# Mutating a minibinder against PilH

The binder covers a helical surface of the protein PilH, where an exposed tryptophan and valine lie beside several positively charged side chains. Every structure and binding outcome here comes from computation, and none from experiment.

Target sequence: MARILIVDDSPTEMYKLTAMLEKHGHQVLKAENGGDGVALARQEKPDVVLMDIVMPGLNGFQATRQLTKDAETSAIPVIIVTTKDQETDKVWGKRQGARDYLTKPVDEETLLKTINAVLAG

Starting binder, 85 residues: SEELYKAEMKLSKPGLLQKILWMGEDIRDQQVKLARRNGKSPKKTRKAADKVIKKIMKIAKGMNKKEQIKLLNDLDGVLEKLEAQ

Computed backbone of the complex, before any changes:
Amino acid sequence: MARILIVDDSPTEMYKLTAMLEKHGHQVLKAENGGDGVALARQEKPDVVLMDIVMPGLNGFQATRQLTKDAETSAIPVIIVTTKDQETDKVWGKRQGARDYLTKPVDEETLLKTINAVLAG
Amino acid sequence: SEELYKAEMKLSKPGLLQKILWMGEDIRDQQVKLARRNGKSPKKTRKAADKVIKKIMKIAKGMNKKEQIKLLNDLDGVLEKLEAQ
Repeated sequence: MARILIVDDSPTEMYKLTAMLEKHGHQVLKAENGGDGVALARQEKPDVVLMDIVMPGLNGFQATRQLTKDAETSAIPVIIVTTKDQETDKVWGKRQGARDYLTKPVDEETLLKTINAVLAG
Repeated sequence: SEELYKAEMKLSKPGLLQKILWMGEDIRDQQVKLARRNGKSPKKTRKAADKVIKKIMKIAKGMNKKEQIKLLNDLDGVLEKLEAQ
């Protein structure tokens, strides 16, 4: 059981990811934009963040860097989960400190395996 | 790093300009964070930084791809120094 923050401005994607995670006994925290996601991660200290990239304002790459470069949140693994699937997007995400990068649509098995891997250290 | 450079060379010029803009915004946001911490005006800091971003983007549009990659890496270095403060 883990406390998982989802940062995604799509209601459909938020619902889908929440359902997958709650089915497996995880607690879900939700933010609909990058700025709120960063603030909630600082406040709630989740075990992992699932970060979408395409959001207005502070995008997910930028939010990821803010989390990974801040001492208060740098220990929290960030998994990018997004429609951006170019190799250069994956490299850019890793440069910002993301622990892993998943392309939507993400299947349940892949999502859970990736979460378990980052929680194991 | 060589891996990062190789990936950046695969980007189009509009893609590099987008990354340069995002890096400028990250620098601005860090400057605002430091201003708030140090009791200085976040609003004035953001306004000044936004003007610098506009100038950087105007210059970057005239650069070739190699120059844009160098600029991106230079900006990342500036940001890392700000993050260490």

Binder helix 1 lies against PilH Val91 and Arg95, helix 2 covers Gln62 and Trp92, and helix 4 faces Arg65, Lys69 and Arg95. Each design mutates the parent, meaning the best binder so far.

## 1. D76Q

Binder Asp76, on helix 4, forms salt bridges with PilH Arg65 and Arg95. The predicted effect of D76Q is to reduce binding sharply. No reliable pose emerges, plausibly because a neutral amide cannot balance two arginines. The parent stays.

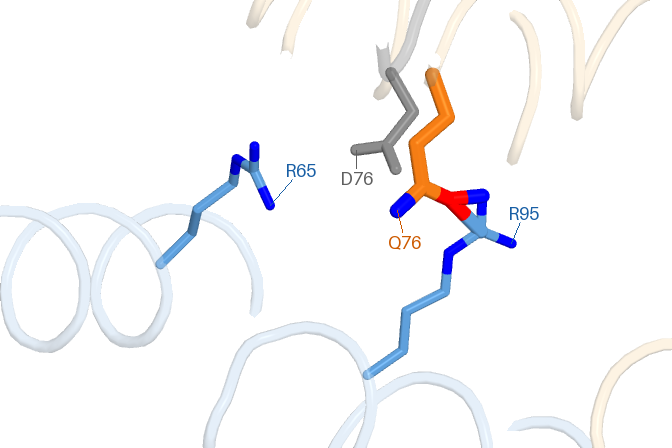
D76Q beside PilH Arg65 and Arg95, with the old side chain gray, the new one orange and target residues blue. Only one of the repeated predictions is pictured each time, with dashes for its possible hydrogen bonds; the text counts only contacts that most of the models share.

## 2. L4M, D26N and E80D

Binder Leu4 rests against PilH Arg95, Asp26 hydrogen-bonds to PilH Gln62, and Glu80 grazes PilH Arg65. This form is expected to grip less tightly and is dropped. Met4 adds target Lys94, Asn26 keeps the hydrogen bond, and Asp80 pairs with target Arg65 and Lys69. These contacts do not explain the loss.

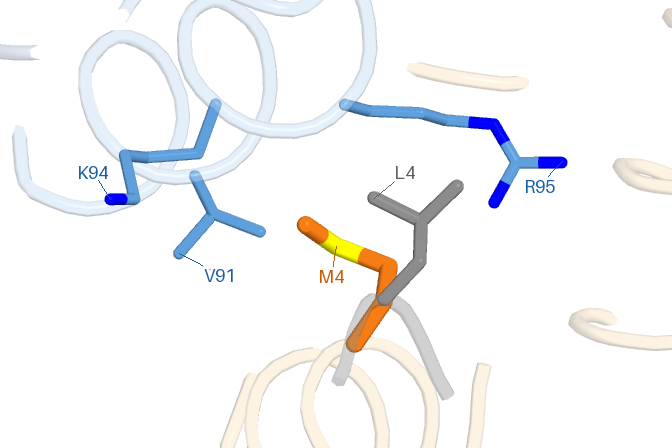
L4M near PilH Val91, Lys94 and Arg95, with the old binder overlaid on the new pose.

## 3. L79D

Binder Leu79, on helix 4, lies against PilH Arg65. Against the parent, L79D likely loses heavily on binding, and it is set aside. The binder cannot be placed with confidence. An acid near arginine looks attractive, but this spot probably needs nonpolar contact with the arginine's carbon chain.

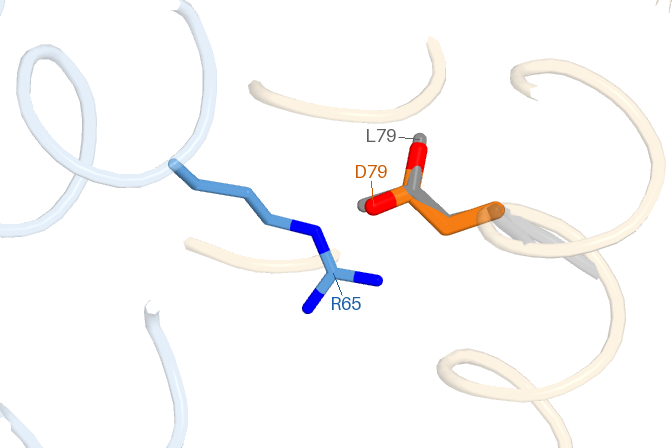
L79D beside PilH Arg65, with the variant overlaid on the parent's pose.

## 4. W22F, L72R and E83D

Binder Trp22 contacts PilH Phe61 and Gln62, Leu72 meets PilH Trp92, and Glu83 pairs with PilH Arg65. Together the mutations greatly reduce predicted binding, so the parent stands. There is no dependable pose. Adding arginine near a positive surface may hurt, as may shrinking the other two side chains, but their effects cannot be separated.

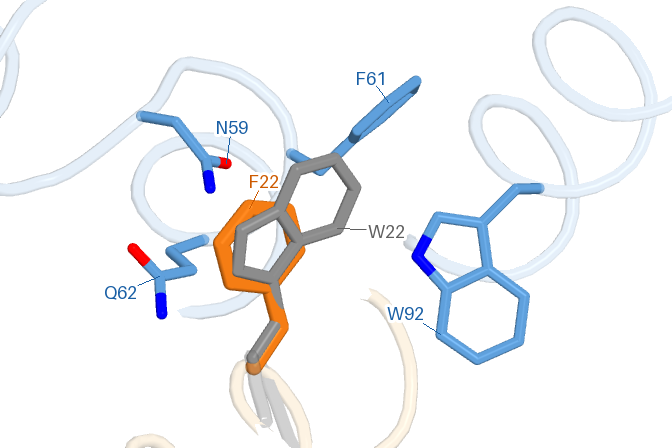
W22F with PilH Asn59, Phe61, Gln62 and Trp92.

## 5. E8M

Binder Glu8, on helix 1, forms a salt bridge with PilH Arg95. The E8M form is predicted to grip far more tightly and becomes the parent. Met8 and Leu4 now reach target Trp92, while target Arg95 gains a salt bridge to binder Glu80 and loses its hydrogen bond to binder Asn73. In this pose, covering the tryptophan seems worth more than the original charge pair.

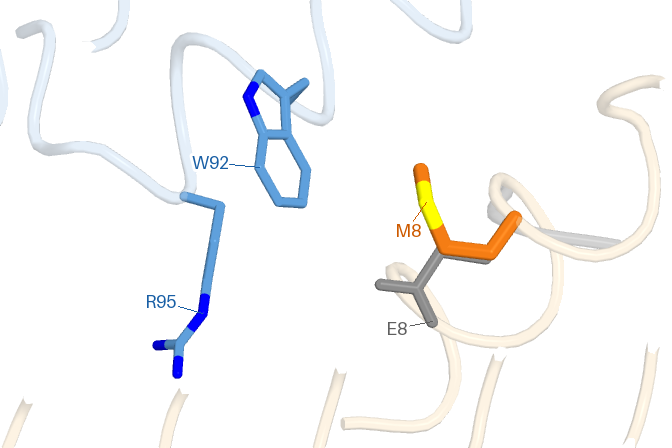
E8M with PilH Trp92 and Arg95.

## 6. K19L

Binder Lys19, on helix 2, leans on PilH Trp92. Against the parent, K19L likely wins on binding and is carried forward. Leu19 keeps that contact, and shedding a charge beside the ring may help. The pose also shifts: binder Glu3 and Leu4 reach target Lys94, Leu4 and Met8 leave target Trp92, and Ala7 leaves target Val91.

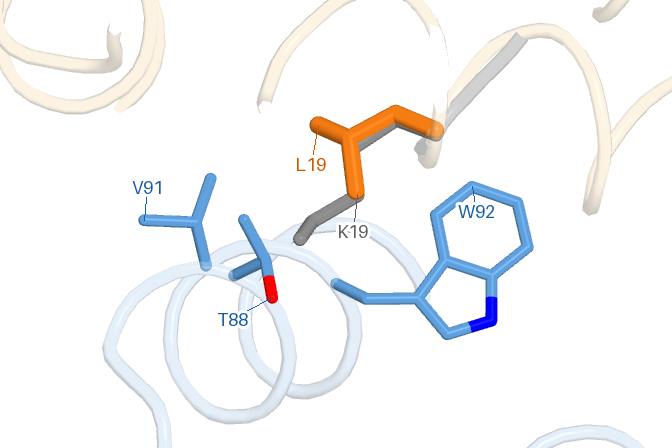
K19L near PilH Thr88, Val91 and Trp92, with the old binder overlaid on the new pose.

## 7. E80D

Binder Glu80, on helix 4, now pairs with PilH Lys69. E80D does essentially nothing to predicted binding and is not kept. The shorter acid bridges both target Arg65 and Lys69, while binder Glu3 loses its packing against target Lys94. The changes may offset each other.

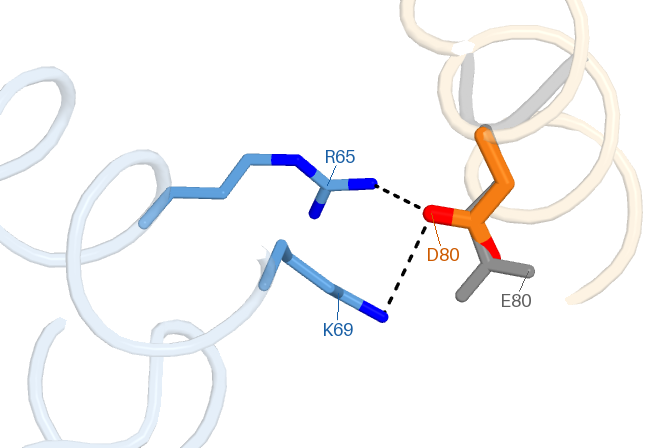
E80D with PilH Arg65 and Lys69.

## 8. D76Q

In the current parent, Asp76 still bridges PilH Arg65 and Arg95. The D76Q form is modelled to hold less tightly and is discarded. Gln76 offers only a hydrogen bond to Arg95, and binder Glu3 and Asp26 lose their bonds to target Lys94 and Gln62, respectively. Losses in two backgrounds suggest that the negative charge matters.

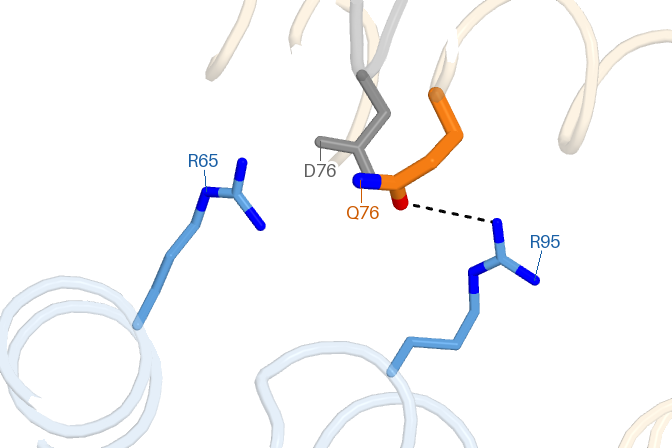
D76Q with PilH Arg65 and Arg95.

## 9. M8E, K54P and E80D

Binder Met8 now only brushes PilH Val91 and Arg95, Lys54 on helix 3 has no steady target contact, and Glu80 pairs with PilH Lys69. The combination likely wins on binding and becomes the parent.

Restored Glu8 touches target Val91 and bridges to Arg95, Asp80 pairs with target Arg65 and Lys69, and Pro54 stays off the interface. Binder Ala7 regains target Val91, and Leu19 adds target Thr88. Methionine had already lost its tryptophan contact, which may have made it dispensable. E80D alone tied, and no single mutation can be credited.

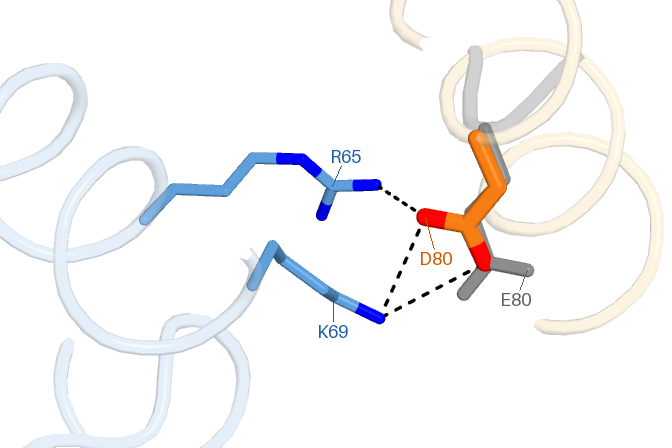
E80D beside PilH Arg65 and Lys69.

## 10. E8R, L19F and D26H

Binder Glu8 contacts PilH Val91 and Arg95, Leu19 covers PilH Thr88 and Trp92, and Asp26 hydrogen-bonds to PilH Gln62. The computed effect is a steep fall in binding, and the parent stays. No trustworthy pose results. Repulsion between Arg8 and target Arg95 is one possible cause, and crowding by the new rings is another.

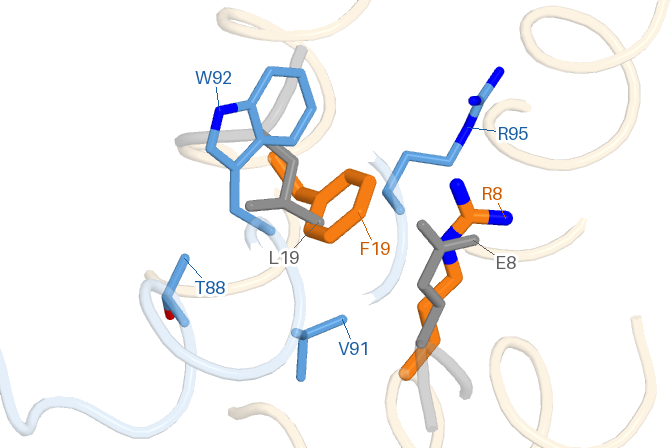
L19F and E8R with PilH Thr88, Val91, Trp92 and Arg95.

## 11. N73T

Binder Asn73, on helix 4, hydrogen-bonds to PilH Arg95 in this parent. The N73T form is expected to grip about as tightly and is not adopted. Thr73 makes the same bond, and binder Glu3 regains its salt bridge to target Lys94. A hydroxyl apparently serves as well as an amide.

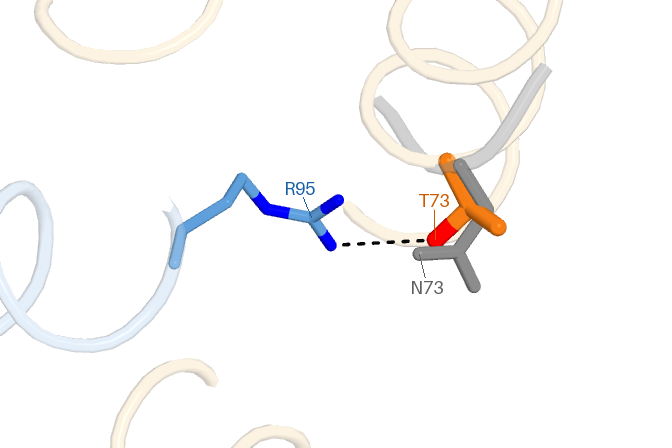
N73T beside PilH Arg95.

## 12. E8L

Binder Glu8 touches PilH Val91 and pairs with Arg95. Against the parent, E8L likely loses on binding and is dropped. Leu8 keeps the valine contact without the salt bridge, and binder Trp22 leaves target Thr88. Unlike methionine in the earlier pose, leucine does not reach target Trp92, so perhaps nothing repays the lost charge pair.

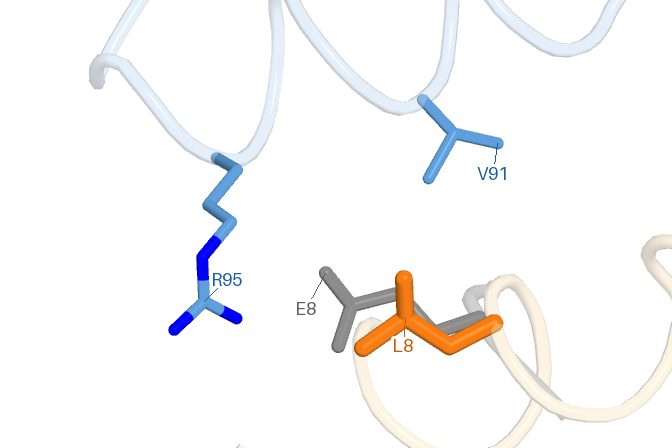
E8L with PilH Val91 and Arg95.

## 13. A7F, E8N and D29A

Binder Ala7 and Glu8 meet PilH Val91, Glu8 also pairs with PilH Arg95, and Asp29 hydrogen-bonds to PilH Gln62. These mutations reduce predicted binding and are not kept. Phe7 lies against target Lys94 instead, Asn8 only hydrogen-bonds to Arg95, and Ala29 makes no lasting contact. Weaker polar interactions may contribute, though no mutation is isolated.

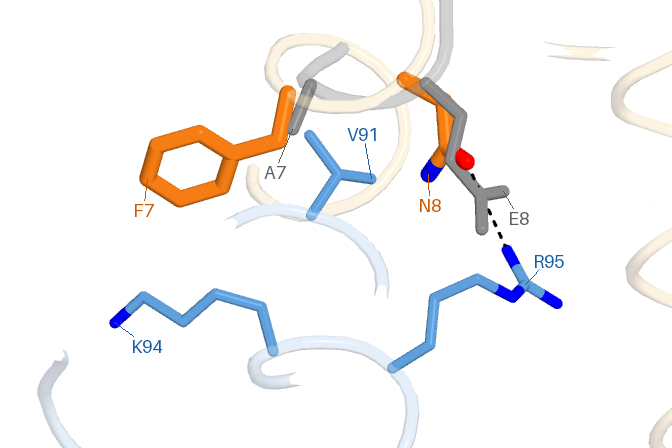
E8N and A7F with PilH Val91, Lys94 and Arg95.

## 14. L72W

Binder Leu72, on helix 4, now sits against PilH Arg95. The L72W form is predicted to grip far less tightly, so the parent stays. Trp72 keeps that contact, but binder Ala7 and Glu8 both lose target Val91. The bulky ring may wedge helix 1 away.

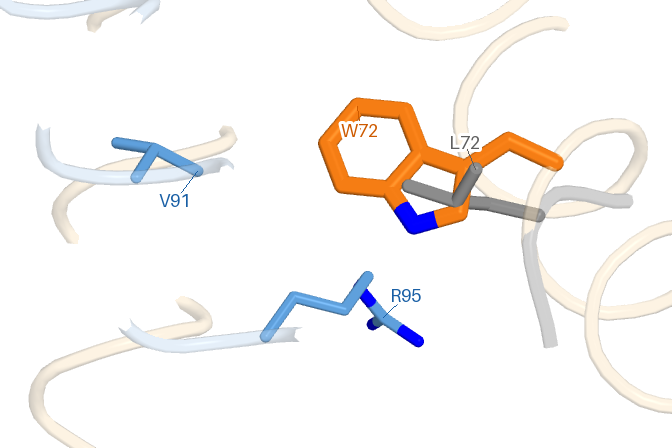
L72W with PilH Val91 and Arg95.

## 15. A7I

Binder Ala7, on helix 1, touches PilH Val91. Against the parent, A7I likely ties on binding, and alanine remains. Ile7 meets the same valine and finds no new partner, suggesting that the extra bulk fits but adds little.

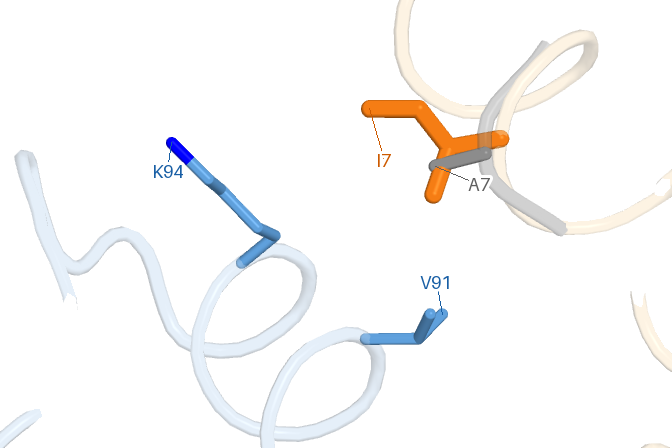
A7I with PilH Val91 and Lys94.

## 16. L19T

Binder Leu19 covers PilH Thr88 and Trp92. L19T leaves computed binding essentially unchanged and is not carried forward. Thr19 holds on to Trp92, while binder Gln18 picks up Thr88. Since threonine matches leucine, the earlier gain over lysine may owe more to removing charge than to leucine's shape.

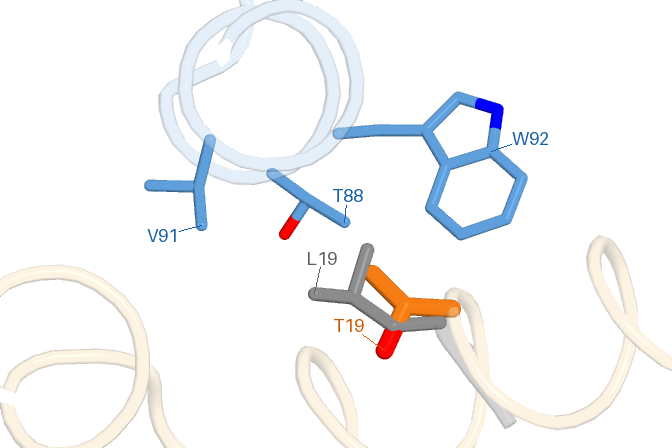
L19T with PilH Thr88, Val91 and Trp92.

## 17. E83M

Binder Glu83, on helix 4, lies along PilH Arg65 and forms a salt bridge with it. The E83M form is modelled to grip about as tightly, and the parent stands. Met83 contacts target Arg65 and Gln66, and binder Asp80 settles against target Lys69. Added packing may compensate for the lost charge.

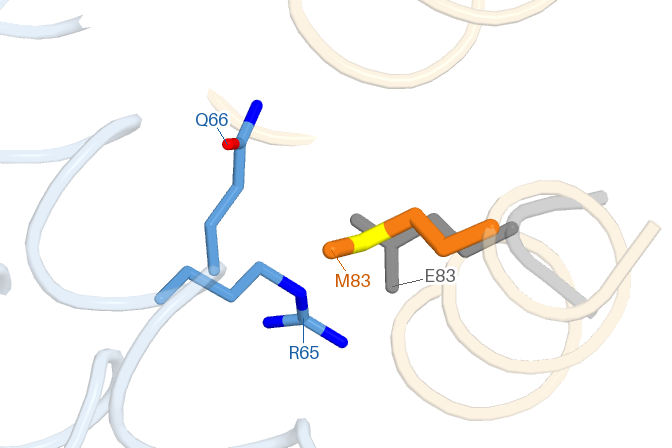
E83M with PilH Arg65 and Gln66.

## 18. D29L

Binder Asp29, on helix 2, hydrogen-bonds to PilH Gln62. D29L likely ties with the parent on binding and is not retained. Leu29 scarcely reaches the glutamine. The bond seems expendable, perhaps because binder Asp26 also supplies one.

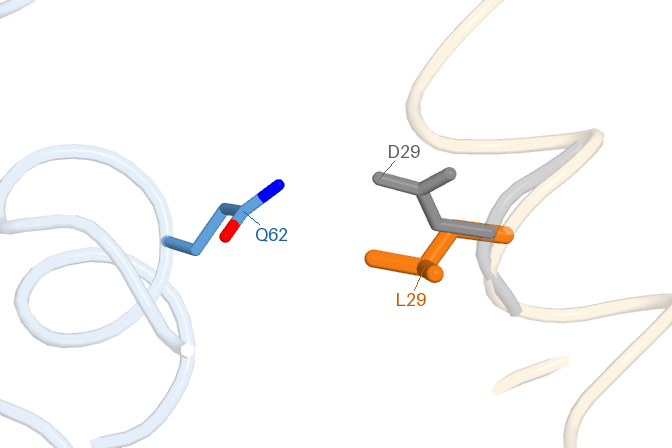
D29L beside PilH Gln62.

## 19. E3T, E8I and D26Q

Binder Glu3 grazes PilH Lys94, Glu8 engages PilH Val91 and Arg95, and Asp26 hydrogen-bonds to PilH Gln62. The predicted effect is a large loss of binding, so the parent stays. Thr3 has no steady contact, Ile8 only brushes Val91, and Gln26 moves to target Trp92 and Gln96. Binder Leu4, Ala7 and Leu11 also lose contacts, suggesting that the combination loosens helix 1 and the following loop.

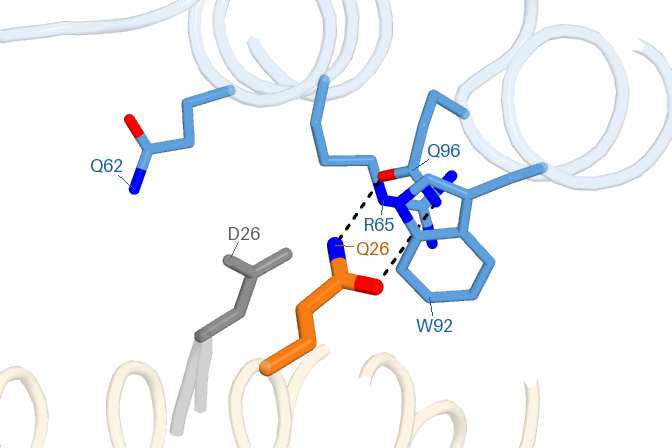
D26Q with PilH Gln62, Arg65, Trp92 and Gln96.

## What PilH wants from a binder

The best binder is design 9, predicted to bind far better than the start. It carries K19L, K54P and E80D, with position 8 back to glutamate.

Final sequence: SEELYKAEMKLSKPGLLQLILWMGEDIRDQQVKLARRNGKSPKKTRKAADKVIPKIMKIAKGMNKKEQIKLLNDLDGVLDKLEAQ

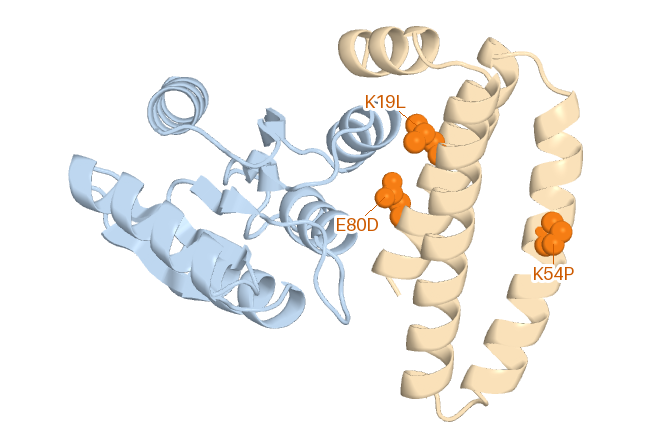
The final complex, with PilH pale blue, the binder pale orange and side chains that differ from the start as orange spheres.

The predictions favor acids facing PilH Arg65, Lys69 and Arg95, above all binder Asp76, accompanied by Asp80. In the final pose they also favor Glu8, although methionine did better when it could reach target Trp92.

Uncharged side chains supply much of the packing. Binder Leu11, Leu19, Trp22 and Met23 together cover target Thr88, Val91 and Trp92, with threonine also acceptable at position 19. Binder Leu72 and Leu79 rest against target Arg95 and Arg65, and Asp26 hydrogen-bonds to target Gln62. Binder positions 7, 29, 73 and 83 tolerate the single mutations tried.

The predictions argue against neutralizing binder position 76, putting an acid at 79, placing a bulky ring at 72, or giving up the Glu8 salt bridge without new packing in return.